The nitrogen regulatory protein P-II from an unclassified Bacteroidota poses a mixed chemical problem. The site combines helices bearing both oily and charged side chains with a polar, serine-rich loop, and an antibody must cover the nonpolar patches without stranding the charges and hydroxyls beside them.

Target sequence: MKLITLLAIEIYKEDIINILKKAGVMTFSYSKITGYRDNTIEALNSNWFGTEMNESESVFFLAFVQESMVDKVFELTNSFNDAQSSTSHIHIASISVEKTN

Starting antibody Fv: VH: QVQLVQSGAEVKKPGASVKVSCKASGYTIEKHNMHWVRQAPGQGLEWMGTIIPILDLANYAQKFQGRVSMTRDTSTSTVYMELSSLRYEDTAVYYCARLRRSYYYDSPGYGRGALDYWGQGTLVTVSS VL: QSVLTQPASVSGSPGQSITISCTGTSSDVGRNIYVSWYQQHPGKAPKLMIYETSKRASGVSSRFSGSKSGNTASLTISGLQAEDEADYYCFSGAKERSFVFGGGTKLTVL

Backbone model:
């Protein structure tokens, strides 16, 4: 059993839902969150430090999946990311679950 | 090696539709996204949209929203672009072009927007 | 509405270096860390020359180089040759899920 997390700007919410369904992941949870980006990574090219500039409306997804589904979710997510015109991507991770019900 | 072979030239009347095919060989079409680009006579290149074959999903340029449809058939390794309600100004050469894939495990690698292989082009002429 | 501005034409003599600019009017070039460049000879499909702003595509002469500073990407052709006479397009991401070509630059070799 693996726990998959997906994190993205809120405009990708429906795309993540489509990705999960196409992978056969029919049960998942998501919530709106505030995304924070530390502008220090971009400091070489920017001096703007407003707190509103560091925050974005984002979404966070959680799904418990069988290990056999993980590669498909990653493949779909990476293909989606490759079609985007910006550096704002869906960030995906797979976490091993020691114990679950 | 990688090839993109498009369907032949077409002559259409205003108000008709055209469906251009792009048959891929030398790779699995689900592993690469595909852009459609057109070029009117004597004009520059114009991006029309992108299909994501593994998701059966497309993003269209705002100008074409509502008149363009991009689809794929993975069993024949072919993508399609259909443009409806044709106008005289839709006379152009239409290209399919493959998006270079990123290497995700070494870095979040970004060949984004880079079109590494192009079809030969399909001339669509809209005339009465 | 995103626009990539290129000069309509540039010219040079054989052996010279020339530079073609591509300037975004919004966050297109500045926000996207990747610009690609395409060469198109008359009657032919475009050919990828530079990807990821500065990387040469396979089989492209080292005379071609790309760079970016601020909102302007540049394609530089050194040791200009007659076969370099073509149209050149920059390409980059635009607002959400969209992409844009520059208007194109006709390079004439005198």
């Amino acid at each position: 059993m693996k726990l998959i997390t997906l994190l993205a700007i809120e405009i990708y919410k429906e795309d993540i839902i489509n990705i999960l369904k196409k992978a056969g992941v029919m049960t998942f949870s998501y919530s709106k969150i505030t995304g924070y980006r530390d502008n220090t990574i971009e400091a070489l090219n920017s001096n703007w430090f407003g707190t509103e500039m560091n925050e974005s409306e984002s979404v966070f997804f959680l799904a418990f999946v069988q290990e056999s589904m993980v590669d498909k979710v990653f493949e779909l997510t990476n293909s989606f990311n490759d079609a985007q015109s910006s550096t704002s991507h869906i960030h995906i991770a797979s976490i091993s679950v020691e114990k679950t019900n | 090696q990688v090839q993109l072979v498009q369907s032949g030239a077409e002559v259409k009347k205003p108000g008709a539709s055209v469906k251009v095919s792009c048959k891929a060989s030398g790779y699995t079409i689900e592993k690469h996204n595909m852009h459609w680009v057109r070029q009117a006579p004597g004009q520059g290149l114009e991006w029309m949209g992108t299909i994501i074959p593994i998701l059966d999903l497309a993003n269209y340029a705002q100008k074409f929203q509502g008149r363009v449809s991009m689809t794929r058939d993975t069993s024949t390794s072919t993508v399609y672009m259909e443009l409806s309600s044709l106008r005289y100004e839709d006379t152009a050469v239409y290209y399919c072009a493959r998006l270079r894939r990123s290497y995700y495990y070494d870095s979040p690698g970004y060949g984004r927007g880079a079109l590494d292989y192009w079809g030969q082009g399909t001339l669509v002429t809209v005339s009465s | 509405q995103s626009v990539l501005t290129q000069p309509a034409s540039v010219s040079g003599s054989p052996g010279q270096s020339i530079t073609i600019s591509c300037t975004g009017t919004s966050s297109d070039v500045g926000r996207n860390i990747y610009v690609s460049w395409y060469q198109q000879h008359p009657g032919k499909a475009p050919k990828l020359m530079i990807y990821e702003t500065s990387k040469r595509a396979s089989g492209v002469s080292s005379r071609f180089s790309g760079s970016k500073s601020g909102n302007t990407a540049s394609l530089t052709i050194s040791g200009l040759q007659a076969e370099d006479e073509a149209d050149y397009y920059c390409f980059s991401g635009a607002k959400e899920r969209s992409f844009v070509f520059g208007g194109g630059t006709k390079l004439t070799v005198l």

All structures and binding changes here are computed, and none is confirmed by measurement. Residues are numbered sequentially along each chain; antibody residues are marked heavy or light, and unmarked residues belong to the target.

## Design 1

Suppose light Ile33Glu + Glu96Ile are introduced. What happens to binding?

Prediction: It likely improves. In CDR-L1, light Ile33 rests against Thr87, whereas glutamate hydrogen-bonds to Ser86 and its backbone. In CDR-L3, light Glu96 only grazes Ser85, whereas isoleucine packs on Ile11 and Tyr12. Heavy Leu57 also gains contact with Phe80. Each new side chain seems matched to its surroundings, though their contributions cannot be separated. This becomes the running best.

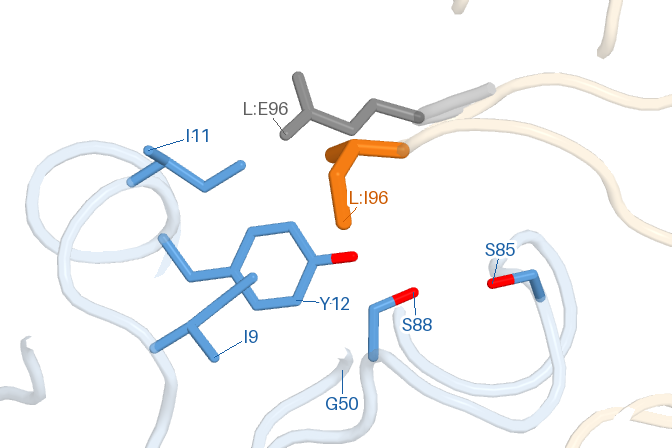
Light Glu96Ile near Ile9, Ile11 and Tyr12, with the old side chain gray, the new one orange and target residues blue. Here and below, any dashes link polar atoms that lie close in one sampled model; the text counts only contacts that most of the models share.

## Design 2

Is heavy Asn59Lys + light Gly93Glu likely to harm binding?

Prediction: Yes, probably severely, so the pair is dropped. Heavy Asn59 brushes Ala83 and Gln84, and light Gly93 brushes Ser85. The variant cannot be placed reliably on the target. Long, charged side chains may crowd these margins, but either mutation could be responsible.

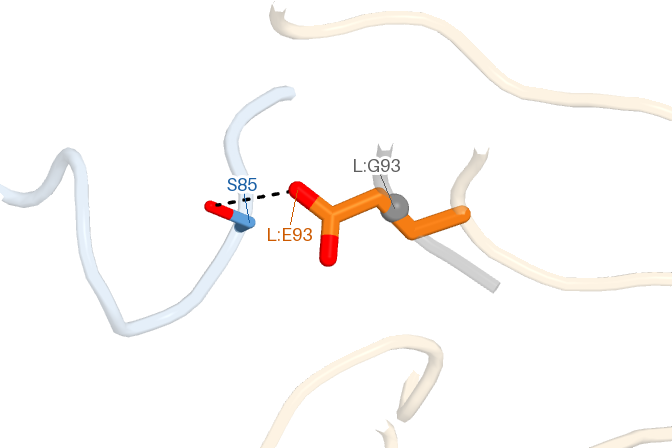
Light Gly93Glu beside Ser85.

## Design 3

Is heavy Ile52Tyr a stronger or weaker candidate for binding?

Prediction: Much weaker, it seems, and it is discarded. Heavy Ile52 in CDR-H2 sits against Ser79, Phe80 and Ala83 on a helix. With tyrosine, no dependable binding arrangement emerges, suggesting that the space fits a compact aliphatic group but not a phenol ring.

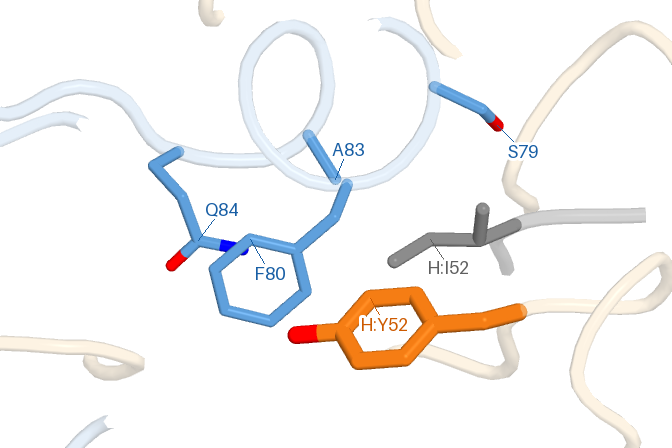
Heavy Ile52Tyr among Ser79, Phe80 and Ala83.

## Design 4

How would binding shift with light Gly93Pro?

Prediction: It would probably strengthen. Proline presses against Ser85, which glycine scarcely reaches. The antibody repositions, losing the backbone hydrogen bond from light Asn32 to Ser86 and the contact of light Phe99 with Gln84. Proline's compact, uncharged ring may compensate by filling a gap and stiffening CDR-L3. This is now the running best.

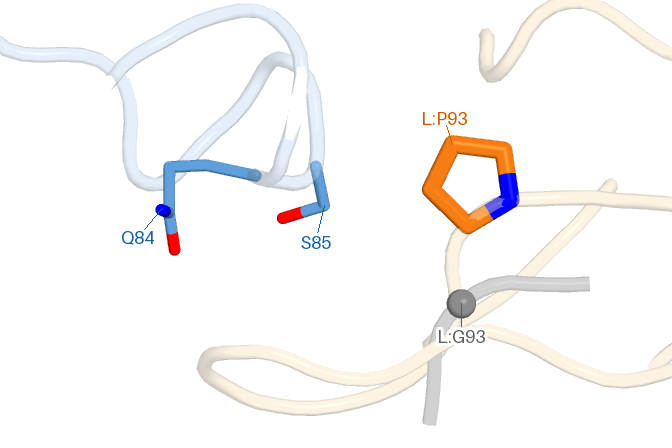
Light Gly93Pro beside Gln84 and Ser85.

## Design 5

Would heavy Tyr110Gln + light Lys95Gly outcompete the running best?

Prediction: No, plausibly it would lose, so neither mutation is kept. Heavy Tyr110 in CDR-H3 lies against His89, while glutamine finds no lasting partner. Light position 95, previously unengaged, gains a backbone hydrogen bond to Ser85 as the complex shifts. Lost aromatic packing may outweigh that bond, though glycine's flexibility could also cost something.

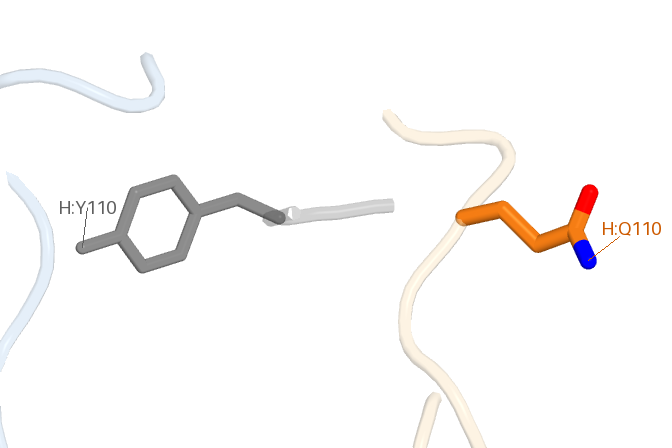
Heavy Tyr110Gln, with the old binder overlaid on the new pose and no target residue near enough to draw.

## Design 6

What does light Glu33Tyr + Pro93Gly do to complex formation?

Prediction: It is predicted to be strongly disfavoured, and the running best stands. Light Tyr33 leans on Ser86 and Thr87 but lacks glutamate's hydrogen bonds to Ser86. Glycine gives up proline's packing on Ser85, and light Ile96 leaves Ile9 as the antibody moves. Design 4 suggests that removing proline explains part of the loss; the missing hydrogen bonds plausibly add to it.

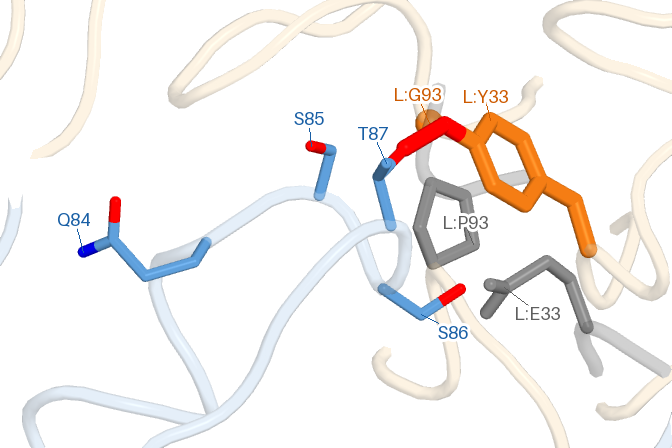
Light Glu33Tyr + Pro93Gly along Gln84, Ser85, Ser86 and Thr87.

## Design 7

Suppose heavy Leu99Ile is introduced. What happens to binding?

Prediction: It probably weakens, so leucine stays. Heavy Leu99 in CDR-H3 packs on Asp82, which isoleucine hardly reaches. The complex shifts and light Ile96 gains contact with Ile11, apparently without making up the loss. Since the two side chains are isomers, shape is the likely cause: isoleucine branches nearer the backbone.

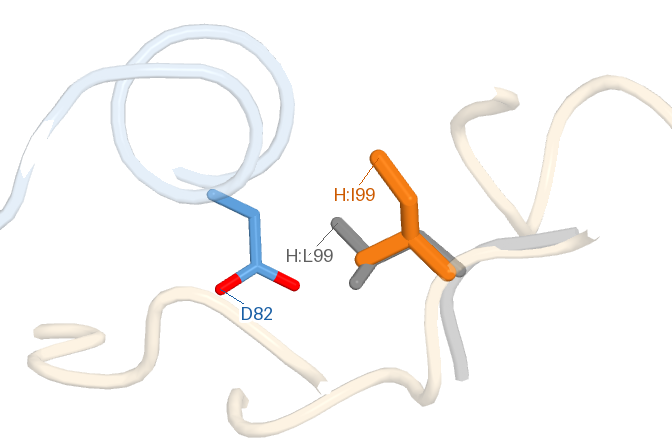
Heavy Leu99Ile beside Asp82.

## Design 8

Is heavy Leu57Phe + light Arg97Tyr likely to harm binding?

Prediction: Yes, it is likely harmful and is set aside. Heavy Phe57 loses leucine's close fit on Phe80. Light Tyr97 packs on Ile11, Tyr12 and Phe80, but trades arginine's salt bridge with Asp15 for a hydrogen bond and loses its bond to the Ile11 backbone. The accompanying shift gives light Asn32 new hydrogen bonds, yet brings heavy Arg72 near the like-charged Lys22. Poorer charge pairing and poorer packing may both contribute.

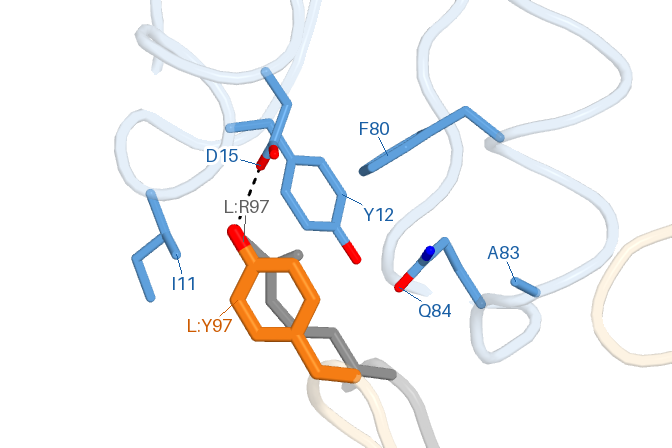
Light Arg97Tyr near Ile11, Tyr12, Asp15 and Phe80.

## Design 9

Is heavy Leu99Phe + light Asn32Glu a stronger or weaker candidate for binding?

Prediction: Stronger, it seems. Heavy Phe99 keeps the packing on Asp82. Light Asn32 only skims Ser86, whereas glutamate forms a salt bridge with Arg37 and hydrogen-bonds to Ser86 through its backbone. As the antibody resettles, heavy Arg101 gains a salt bridge with Asp82. Complementary charges plausibly explain the gain, although neither mutation is tried alone. The pair joins the running best.

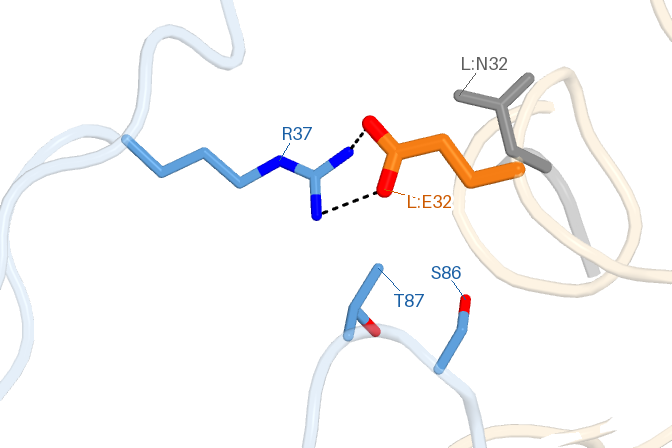
Light Asn32Glu near Arg37, Ser86 and Thr87.

## Design 10

How would binding shift with heavy Leu57Met + Tyr110Phe?

Prediction: It would probably not shift, and the running best is unchanged. Methionine covers Phe80 as leucine does. Heavy Phe110 retains contact with His89 while exchanging Asn81 for Ser86. Alongside design 5, this suggests that the ring matters more than its hydroxyl.

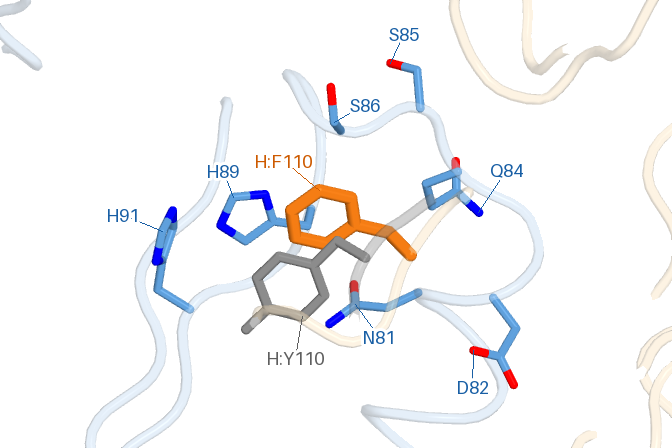
Heavy Tyr110Phe near Asn81, Ser86 and His89.

## Design 11

Would heavy Leu55Tyr + light Phe99Leu outcompete the running best?

Prediction: No, plausibly it would lose by far, and it is dropped. Heavy Leu55 nestles among Ile19, Lys22, Leu76 and Phe80, while light Phe99 covers Ala83. The variant yields no trustworthy model of the complex. Tyrosine may overfill the space between helices, leucine may leave Ala83 poorly covered, or both.

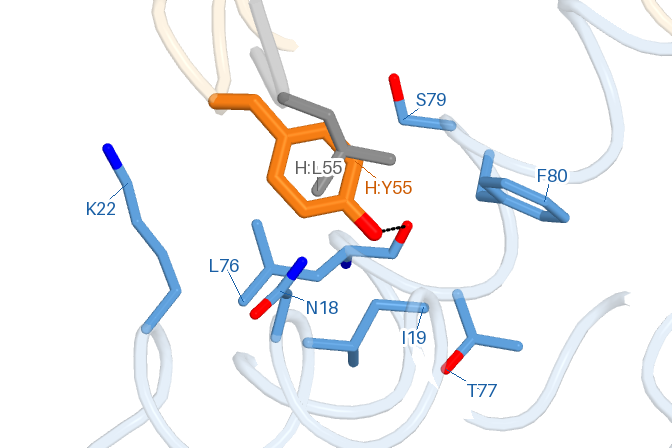
Heavy Leu55Tyr among Ile19, Lys22, Leu76 and Phe80.

## Design 12

What does light Ser26Gly + Arg31Tyr do to complex formation?

Prediction: It is predicted to be essentially unaffected, so the pair is not adopted. Light Ser26's faint contact with Glu42 disappears, while light Tyr31 packs on Ile41, which arginine only brushes. These CDR-L1 positions seem peripheral, although small opposing effects could be cancelling.

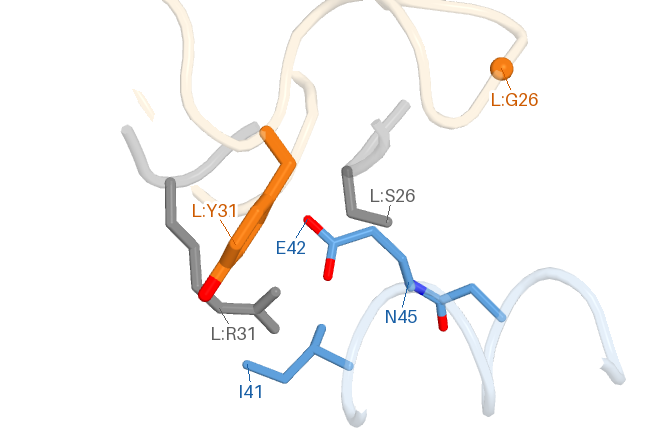
Light Ser26Gly + Arg31Tyr near Ile41, Glu42 and Asn45.

## Design 13

Suppose light Ala94Asp is introduced. What happens to binding?

Prediction: Probably little change at all, so alanine stays. Light Ala94 has only marginal contact with Ser85, and aspartate makes no persistent contact. Its charge presumably remains in water, at little cost or benefit.

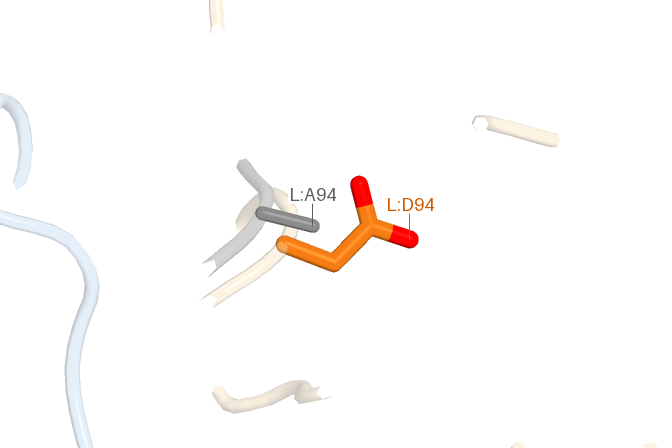
Light Ala94Asp, with no target residue near enough to draw.

## Design 14

Is heavy Arg101Ala + light Phe99Ile likely to harm binding?

Prediction: Yes, likely very harmful, and both mutations are discarded. Heavy Arg101 packs on Asn78 and Asp82, hydrogen-bonds to the former's backbone and forms a salt bridge with the latter. Alanine's methyl group cannot replace this, and light Ile99 removes the ring over Ala83. No convincing complex is found, and the two effects cannot be disentangled.

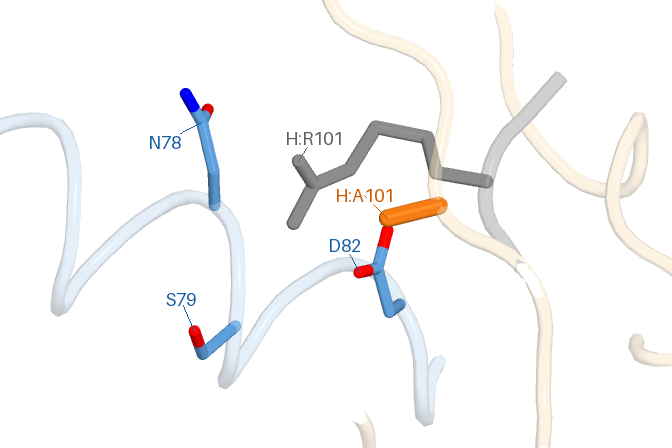
Heavy Arg101Ala, overlaid on the earlier design's pose near Asn78, Ser79 and Asp82.

## Design 15

Is heavy Asn33Ser + Ile52Glu a stronger or weaker candidate for binding?

Prediction: Far weaker, it seems, so it goes no further. Heavy Asn33 in CDR-H1 hydrogen-bonds to the Ser79 backbone, which the shorter serine may not reach. Glutamate would put a charge where heavy Ile52 meets Phe80 and Ala83. The variant's placement is unresolved, so both explanations are tentative.

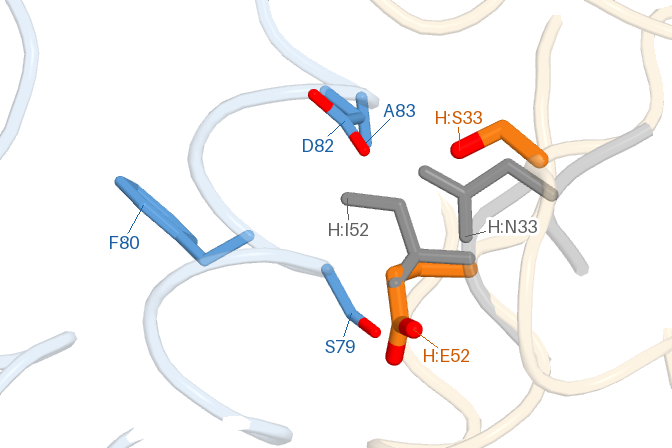
Heavy Asn33Ser + Ile52Glu near Ser79, Phe80 and Ala83.

## Design 16

How would binding shift with light Arg97Lys?

Prediction: It would probably stay about the same, and arginine is retained. Lysine preserves the salt bridge with Asp15 and the packing on Tyr12, and also meets Phe80. A positive charge on a long side chain appears sufficient, consistent with design 8, where that charge is removed.

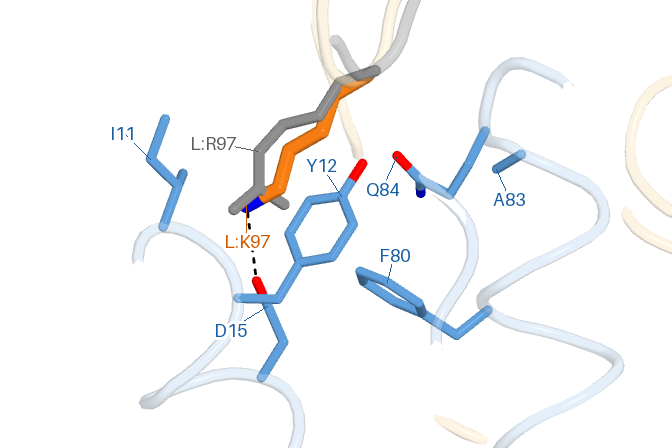
Light Arg97Lys near Tyr12, Asp15 and Phe80.

## Design 17

Would heavy Leu55Tyr + Tyr110Phe outcompete the running best?

Prediction: No, plausibly it would lose heavily, and it is rejected. Heavy Leu55 fits against Ile19, Lys22, Leu76 and Phe80, and heavy Tyr110 against Asn81 and His89, but the variant has no reliable bound arrangement. Since heavy Tyr110Phe is tolerated in design 10 and heavy Leu55Tyr also appears in design 11, crowding by heavy Tyr55 is the likelier cause.

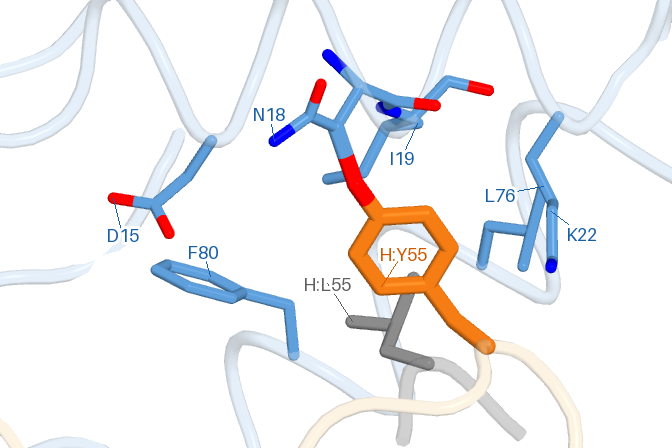
Heavy Leu55Tyr near Ile19, Lys22, Leu76 and Phe80.

## What the predictions favor

The overall best is design 9, carrying heavy Leu99Phe and light Asn32Glu + Ile33Glu + Gly93Pro + Glu96Ile. It has a confidently modelled interface and is predicted to bind far better than the start, although light Ile96 no longer makes a clear contact.

Final sequence: VH: QVQLVQSGAEVKKPGASVKVSCKASGYTIEKHNMHWVRQAPGQGLEWMGTIIPILDLANYAQKFQGRVSMTRDTSTSTVYMELSSLRYEDTAVYYCARFRRSYYYDSPGYGRGALDYWGQGTLVTVSS VL: QSVLTQPASVSGSPGQSITISCTGTSSDVGREEYVSWYQQHPGKAPKLMIYETSKRASGVSSRFSGSKSGNTASLTISGLQAEDEADYYCFSPAKIRSFVFGGGTKLTVL

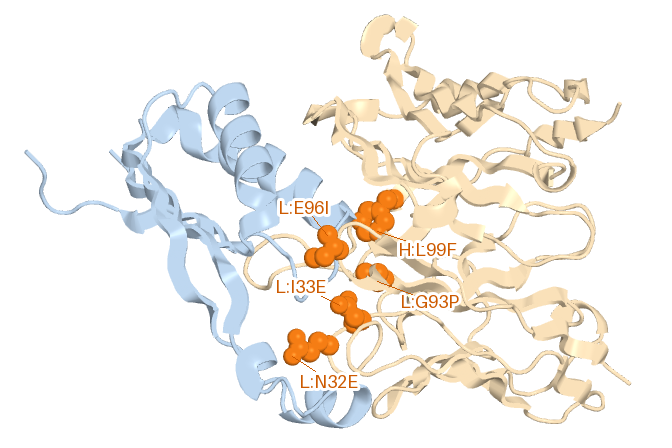
The final complex, with the target pale blue, the binder pale orange and side chains that differ from the start as orange spheres.

On the helical patch around Leu76 and Phe80, the predictions favor aliphatic side chains: isoleucine at heavy 52, leucine at heavy 55, and leucine or methionine at heavy 57. Heavy Asn33 and light Phe99 are worth retaining, though neither is changed alone. Heavy 110 suits an aromatic ring against His89, and heavy 99 suits phenylalanine or leucine over isoleucine.

Around that patch, they favor matched charges: heavy Arg101 for Asp82, arginine or lysine at light 97 for Asp15, and light Glu32 for Arg37. The serine-rich loop suits hydrogen bonds from light Glu33 and compact packing from light Pro93.

The changes to avoid are tyrosine at heavy 52 or 55 and, on evidence from paired mutations only, charge at heavy 52 or light 93 and removal of the salt bridges or the bonds to Ser86. Light 26, 31 and 94 appear to offer little leverage.